The target is a nucleotidyl transferase AbiEii/AbiGii toxin family protein.

Target sequence: MARQRTQPRFDPYGTLAALERERVTYIVIGAFARVIHGADEITRGIDLTPSTREENLRRLDLALEAINANRPDGREPSLQTTDFDAERVVEVSSDFGEVKIVPYPEGTRGYDDLRRAVTREPIGHGLRPSIASPGDLARMLSALGRERDIPKLLAMRRLIELDRGWTIER

Starting nanobody, numbered sequentially along the chain: EVQLQASGGGLVQPGGSLRLSCAASGIILSDAIVSWYRQAPGKQREVVATILNSGSTNYQDSVEGRFTISRDMAKNTVYLQMNSLKPEDTAVYFCNALVISRSLGSYWGQGTQVTVSS

Predicted complex (target, then binder):
């Protein structure tokens, strides 16, 4: 619960702690993942690609319930019964900010595709979430094909070069 | 092996035009994000124009309306048409291809000098 004296804001630690507590299998993607890799972006939420196994979706529903996550119309998410072909992104608002559940991000085949290159990144508070690789994050952005994402892709180019030990200042 | 060959630089008077070419082998440029960068003496390399594999483009504010990035799929070549050139456009120009795949790669061409002088 947010306290009276604090302004509720985006708090990724609350969301991630709930996911870890319920032992959800997931990968952090999107803007927050890019920020963890060093991108200079503003984000108000966390985007996730979960494993779509039935048991994992059950655990994810429990974690979302624990943080009072609701769809825009006020309904609880019910990922166990969601047809992800019809609803490709499930957006919820929670006590800790926005959460987007994206089982099959554009340009990918979902969790099993992305997990091959994930890294576990320390972000503080004892949390080490699985983060999509810079290459996979660039792949997802590129697949959207949007002009406004070009600066983000160019920032990812620099991070990708650093990840591979390349330097551009020489 | 991937190779990018940038060419088309030269000396031109203010108000003139040049067309730079970035020809590739070892990759298909229409599957890559291709950017032109420039670096003036003593300055950091900066992006000038980018074309996505989708065909969407983006330009630095100082060149928008004067520069056009395009590609020729048959020649596996990306172009930068530079019109209304100004002395501040003087720089070494580089092309970069960012290949988005499981084996992500960033590839640079050699620079080509553009000099805009009276």
């Amino acid at each position: 619960m947010a306290r009276q004296r604090t302004q509720p804001r985006f708090d990724p630690y609350g969301t991630l702690a709930a996911l870890e507590r319920e032992r959800v299998t997931y990968i952090v993607i999107g803007a927050f993942a890019r920020v963890i890799h060093g991108a200079d972006e503003i984000t108000r939420g966390i985007d996730l690609t979960p494993s779509t196994r039935e048991e994992n979706l059950r655990r994810l529903d429990l974690a979302l319930e624990a943080i009072n996550a609701n769809r825009p119309d006020g309904r609880e998410p019910s990922l166990q019964t969601t047809d992800f072909d019809a609803e490709r992104v499930v957006e919820v608002s929670s006590d800790f900010g926005e959460v987007k559940i994206v089982p099959y991000p554009e340009g990918t085949r979902g969790y099993d595709d992305l997990r091959r290159a994930v890294t576990r990144e320390p972000i503080g508070h004892g949390l080490r979430p699985s983060i999509a690789s810079p290459g996979d994050l660039a792949r997802m952005l590129s697949a959207l094909g949007r002009e406004r994402d070009i600066p983000k892709l160019l920032a990812m180019r620099r991070l990708i070069e650093l990840d591979r030990g390349w330097t551009i200042e020489r | 092996e991937v190779q990018l060959q940038a060419s088309g630089g030269g000396l031109v008077q203010p108000g003139g035009s040049l067309r730079l070419s970035c020809a590739a082998s070892g990759i298909i440029l229409s599957d890559a994000i291709v950017s032109w960068y420039r670096q003036a003496p003593g300055k950091q390399r900066e992006v000038v124009a980018t074309i996505l594999n989708s065909g969407s483009t983006n330009y630095q504010d100082s060149v928008e309306g004067r520069f056009t990035i395009s590609r020729d799929m048959a020649k596996n070549t990306v172009y930068l048409q530079m019109n209304s050139l100004k002395p501040e456009d003087t720089a070494v120009y580089f092309c970069n291809a960012l290949v988005i795949s499981r084996s992500l790669g960033s590839y640079w061409g050699q620079g080509t000098q553009v000099t805009v002088s009276s």

Every structure and outcome here is computed, and none comes from measurement.

Is L52->N + S106->V an upgrade on the starting design, the first reference? No, it is a large predicted downgrade. In the reference, binder L52 in CDR2 rests against target G145 and I150, while binder S106 in CDR3 hydrogen-bonds to target E161. The variant cannot be placed reliably on the target. Making a nonpolar contact polar could be responsible, as could removing the serine hydroxyl.

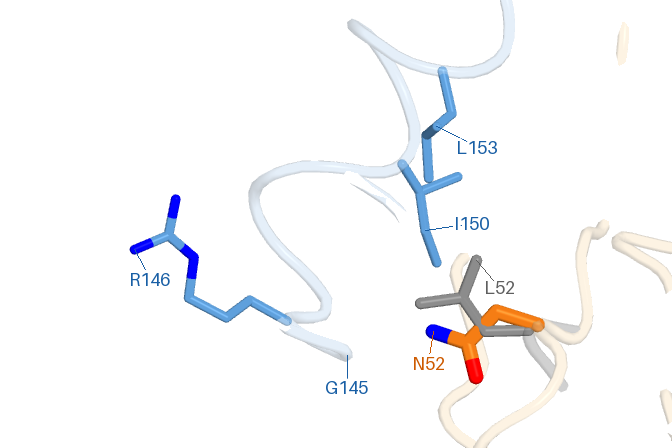
L52->N is overlaid on the reference pose, with the old side chain gray, the new one orange and target G145, R146, I150 and L153 blue. Throughout, dashed lines are the polar contacts of just the one model drawn; some don't hold up in repeat predictions, and the text doesn't count them.

Any binding penalty from S54->A + L104->Y? None is predicted, and no bonus either, so the reference stays. Binder S54 only grazes target G145, so alanine probably gives up little. Binder Y104 keeps leucine's contacts with target G135 and I160, and trades a backbone hydrogen bond to target R164 for packing there and a hydrogen bond to target D163. These changes may roughly cancel.

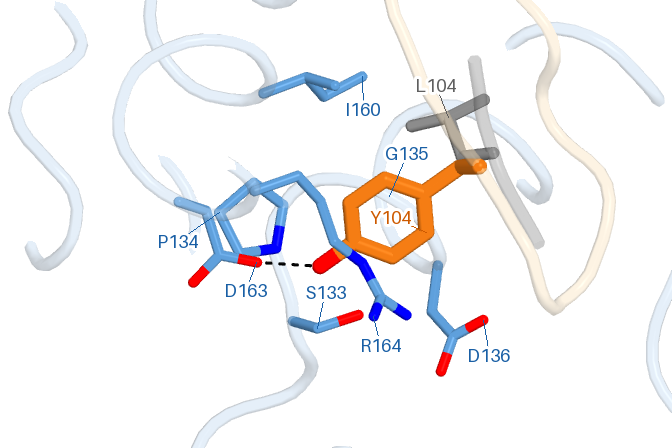
L104->Y is shown with target G135, I160, D163 and R164.

With S35->N + L52->I, does the binder become less sticky toward the target? Yes, it is predicted to be much less sticky. Binder S35 in CDR1 originally just brushes target L154, and the variant has no dependable pose to compare. Asparagine may crowd that spot, or isoleucine, which branches nearer the backbone than leucine, may fit poorly against target G145 and I150.

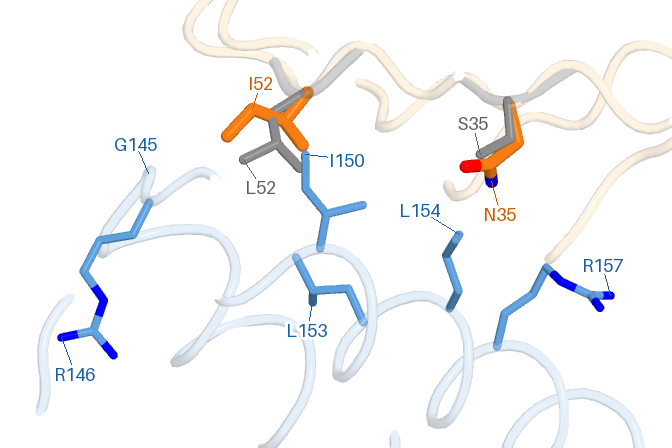
S35->N + L52->I is overlaid on the reference pose near target G145, I150 and L154.

Is S35->E + S106->W an upgrade? No, it is a steep computed downgrade, with no clear binding position. Two small serines give way to a charge near target L154 and a bulky ring where a hydroxyl bonded to target E161. Either could be hard to accommodate.

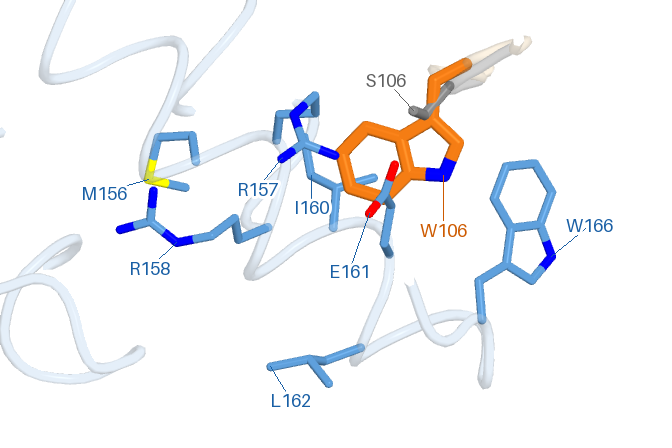
S106->W is overlaid on the reference pose beside target R157, I160, E161 and W166.

Any binding penalty from S101->G + G105->T? None; it is a predicted bonus, and this design becomes the reference. Binder G101 lightly touches target G135 and D136, where serine had no steady contact, and binder position 105 shifts its faint contact from target R164 to I160. Binder L104 also loses its backbone hydrogen bond to target R164. These contacts do not explain the gain, though moving a flexible glycine may let CDR3 settle more comfortably.

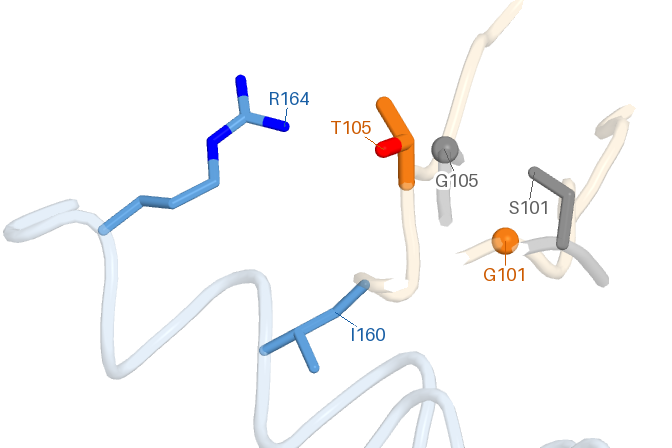
S101->G + G105->T is shown with target I160 and R164.

Does G101->P + R102->K make the binder less sticky? Yes, far less in the prediction, which finds no convincing pose. In the reference, binder R102 forms salt bridges with target D113 and D136 and a hydrogen bond to the D113 backbone. Lysine keeps the charge but lacks arginine's broad, branched tip, so it may not reach all these partners. Proline could also restrict a bend that glycine allows.

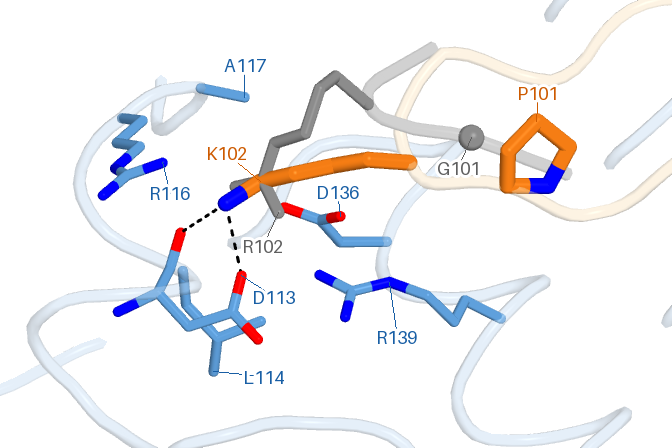
G101->P + R102->K is shown with target D113, R116, D136 and R139.

Is S54->Y + L104->F an upgrade? No, it is a major modelled downgrade. Binder L104 now nestles against target A138, M156 and I160, and the variant's placement is uncertain. Tyrosine was tolerated at 104 earlier, so an aromatic ring alone is a weak explanation. The altered CDR3 may leave less room, or binder Y54 may be too bulky beside target G145.

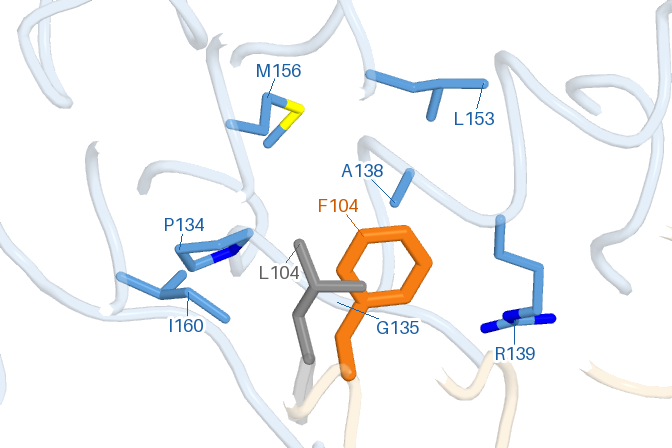
L104->F is overlaid on the reference pose among target A138, M156 and I160.

Any binding penalty from S35->R + T50->I? Yes, a heavy one is predicted, and no reliable complex emerges. Binder T50 lies against target I150, where isoleucine would add bulk and remove a hydroxyl. Arginine at binder position 35 would put a long, charged chain near target L154. Crowding at either site is plausible.

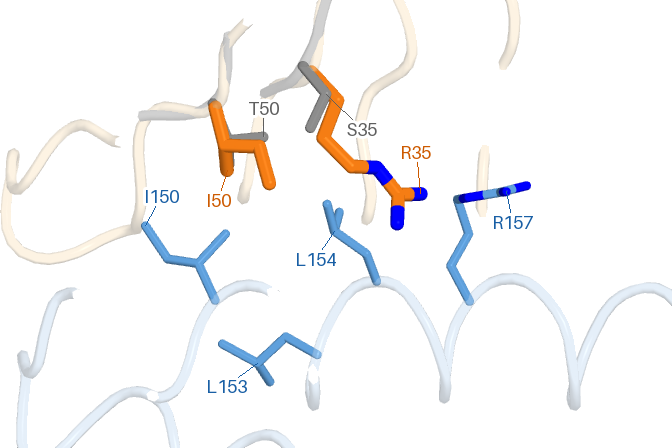
S35->R + T50->I is overlaid on the reference pose by target I150, L153, L154 and R157.

With I33->L + L52->M, does the binder become less sticky? No, it is predicted to become stickier, and both substitutions enter the reference. Binder L33 still meets target L153, while binder M52 keeps target G145 and I150 and also reaches S142. Nearby, binder S54 gains packing and a hydrogen bond to the backbone of target G145, and binder I100 gains contact with target S142. Flexible methionine may follow this surface better, although its share cannot be separated from leucine's.

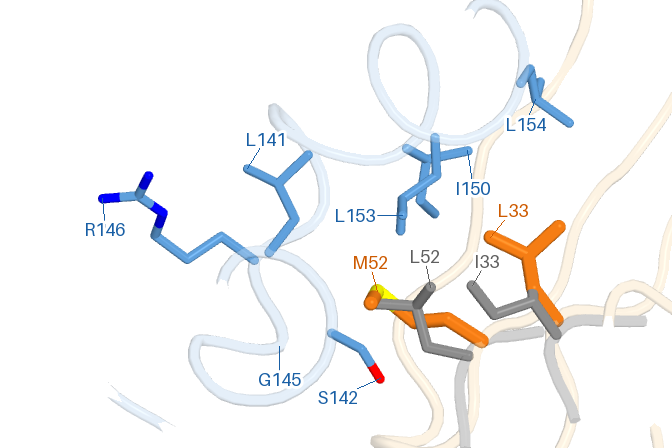
I33->L + L52->M is shown with target S142, G145, I150 and L153.

Is S56->T + S106->D an upgrade? Yes, a predicted upgrade, and it becomes the reference. Binder D106 exchanges serine's hydrogen bond to target E161 for salt bridges with target R157 and R164. The flanking positive charges plausibly outweigh repulsion from E161. Binder T56 keeps serine's contacts with the target's G145 backbone and E147, and binder N58 gains a hydrogen bond to that glutamate. The design improves even though binder S54 and I100 lose their newly gained contacts.

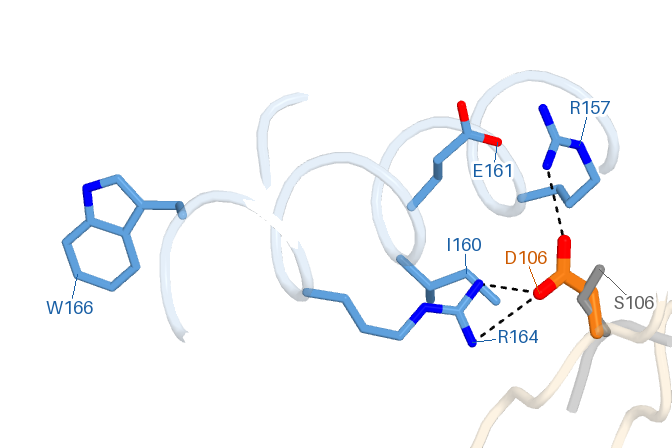
S106->D is shown with target R157, I160, E161 and R164.

Any binding penalty from N58->H + S103->D? None is computed, and no bonus either, so neither is kept. Binder H58 loses the hydrogen bond to target E147 but still lies against E147 and I150 and adds P151, perhaps an even exchange. Binder position 103 only skims target G135 before and after, while binder W108 loses contact with target R157.

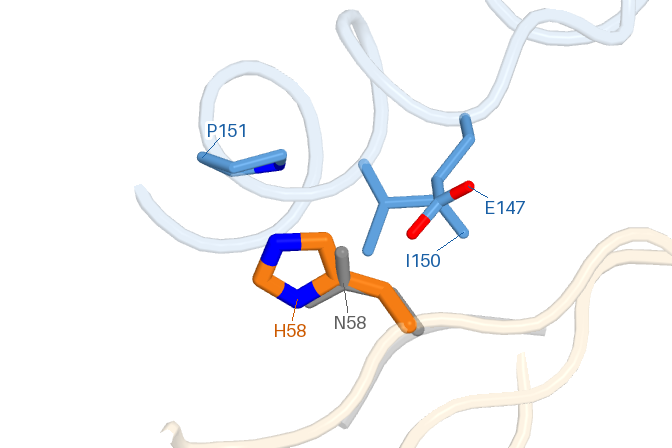
N58->H is shown with target E147, I150 and P151.

Does L33->D + L98->F leave the binder less sticky? Yes, its predicted stickiness falls sharply, and its pose is unresolved. In the reference, binder L33 touches target L153 and binder L98 leans on target R157. Aspartate would set a charge against a hydrophobic side chain, which is usually costly, and phenylalanine may be too broad for leucine's place.

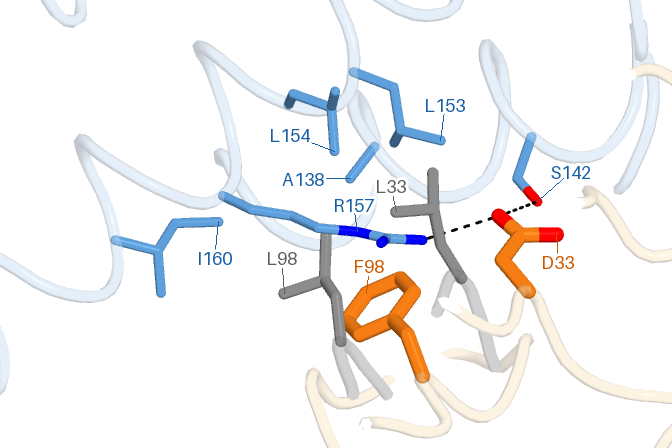
L33->D + L98->F is shown with target L153, L154 and R157.

Is T50->M + N96->L an upgrade? No, the prediction is a large downgrade with no trustworthy pose. Binder T50 contacts target I150, while binder N96 only just reaches target R157. As with isoleucine earlier, a larger nonpolar residue at 50 may not fit, but losing the polar side chain at 96 could matter too.

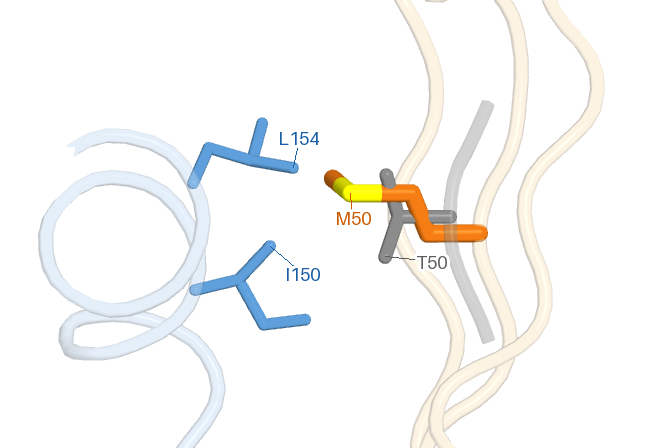
T50->M is shown with target I150 and L154.

Any binding penalty from L98->Y + I100->V? Yes, a large one is expected. Both positions keep their partners, and binder Y98 adds target L153 while binder V100 adds target S142. Elsewhere, however, binder N53 loses its hydrogen bond to target S142, and binder L104 loses target A138 and M156. The substitutions may gain local contact at the expense of their neighbours' fit.

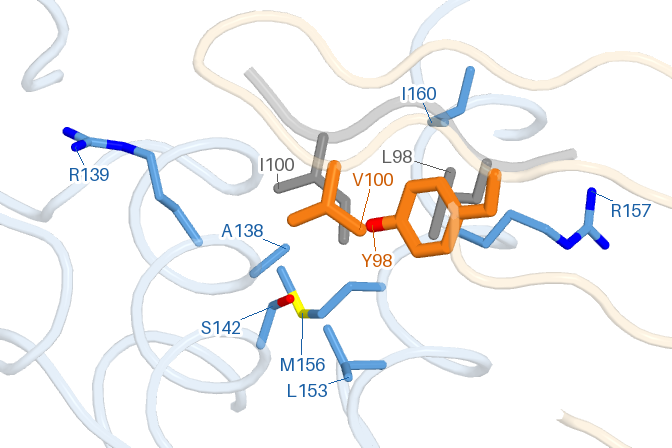
L98->Y + I100->V is shown with target A138, S142, L153 and R157.

With N58->A + I100->W, does the binder become less sticky? No, it is modelled as about equally sticky, and the reference stands. Binder A58 keeps target I150 but gives up E147, while binder W100 adds target G135 and S142 to A138 and R139. Binder N53 loses its bond to target S142, and binder L104 loses target A138. Tryptophan's wider coverage may offset these losses.

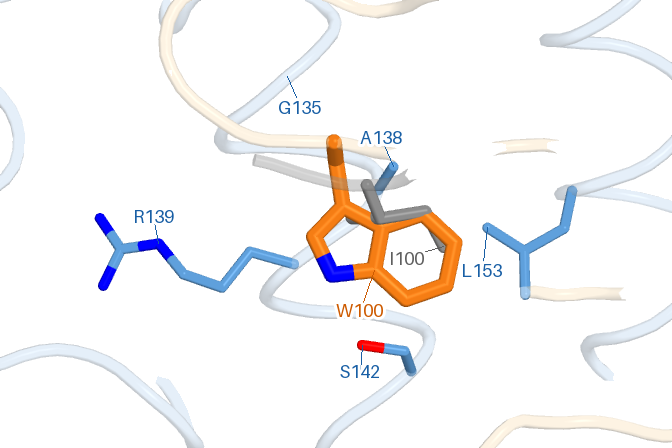
I100->W is shown with target G135, A138, R139 and S142.

Is S35->R + R102->Y an upgrade? No, it is a severe predicted downgrade, without a settled pose. Tyrosine cannot reproduce the salt bridges from binder R102 to target D113 and D136. Yet every design so far that enlarges binder S35, near target L154, fares badly, so the lost charge cannot take all the blame with certainty.

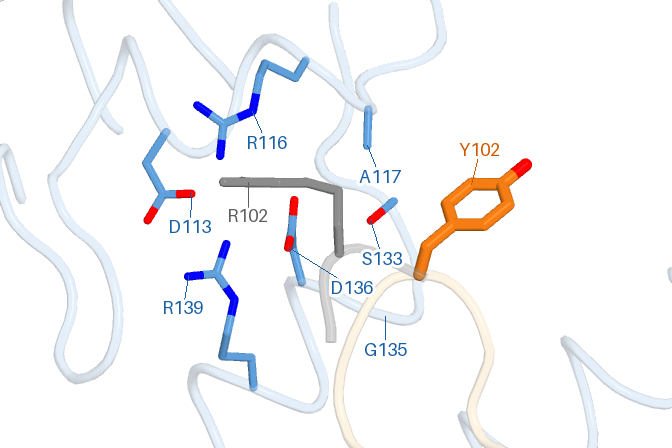
R102->Y is shown with target D113, R116, S133, D136 and R139.

Any binding penalty from L33->V + M52->S? Yes, a penalty is predicted. Binder V33 scarcely reaches target L153, and binder S52 retains only a light touch on target I150, where methionine covered S142, G145 and I150. Binder T56 picks up target I150, but binder W108 loses target R157. The shorter side chains probably leave this patch underfilled.

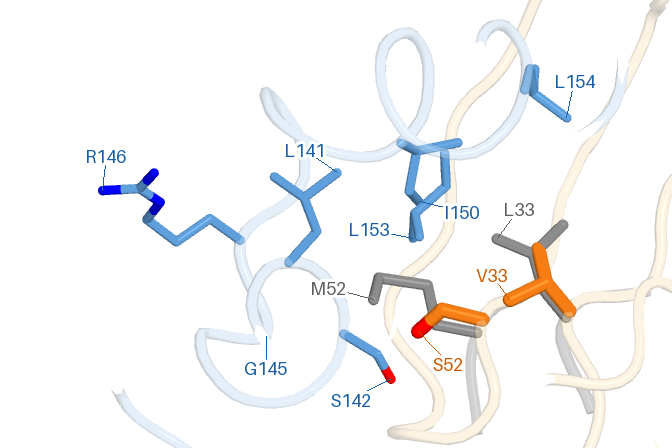
L33->V + M52->S is shown with target S142, G145, I150 and L153.

Does M52->E + L98->M make the binder less sticky? Yes, much less by prediction, and no well-defined complex results. Glutamate would replace methionine's nonpolar contact with a charge beside target I150 and near the target's acidic E147. That mismatch is a likely cause, though binder M98 may also suit target R157 less well than leucine does.

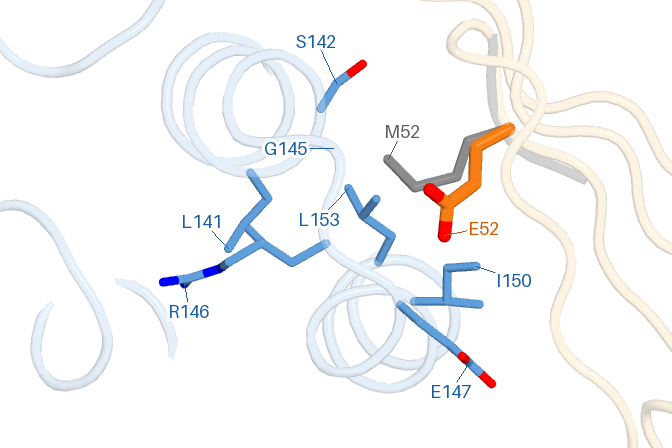
M52->E is overlaid on the reference pose near target S142, G145, E147 and I150.

The best design overall carries I33->L + L52->M + S56->T + S101->G + G105->T + S106->D. It is predicted to be far better than the starting nanobody, and its interface is modelled with confidence.

Final sequence: EVQLQASGGGLVQPGGSLRLSCAASGIILSDALVSWYRQAPGKQREVVATIMNSGTTNYQDSVEGRFTISRDMAKNTVYLQMNSLKPEDTAVYFCNALVIGRSLTDYWGQGTQVTVSS

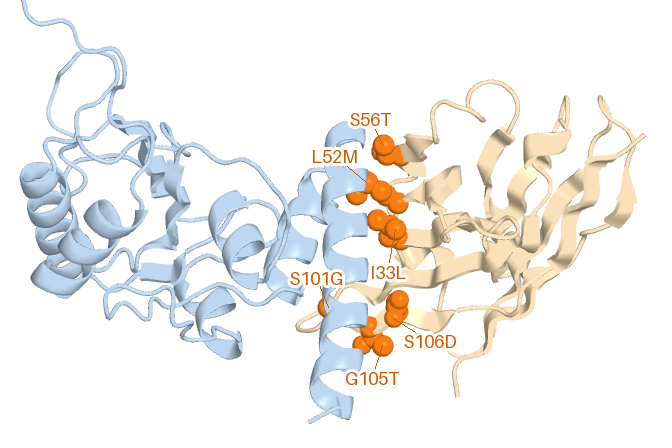
The whole final complex shows the target in pale blue and the binder in pale orange, with side chains that differ from the start as orange spheres.

The predictions favor a binder that covers the target's nonpolar helix surfaces and matches the charges beside them. Because substitutions come in pairs, preferences at single positions remain inferences. Around target G145, I150 and L153, they favor leucine at binder position 33, a long, flexible methionine at 52 and a compact threonine at 50. Polar binder residues N53, T56 and N58 border this patch, hydrogen-bonding to target S142, the G145 backbone and E147 respectively, although 58 appears tolerant of change.

In CDR3, the favored arrangement has arginine at 102 facing target D113 and D136, and aspartate at 106 between target R157 and R164. Hydrophobic side chains at binder 100 and 104 cover the surface around target A138 and I160, with glycine at 101 and threonine at 105 possibly helping the loop's shape. Binder L98 and framework residues Y37 and W108 surround target R157, while binder V47 meets target L154.

The predictions disfavor designs that shorten or add charge at binder 33 and 52, enlarge 35 or 50, replace L98 or R102, or put a hydrophobic residue at 106. Added contacts do not guarantee a gain, especially when neighbouring residues lose theirs.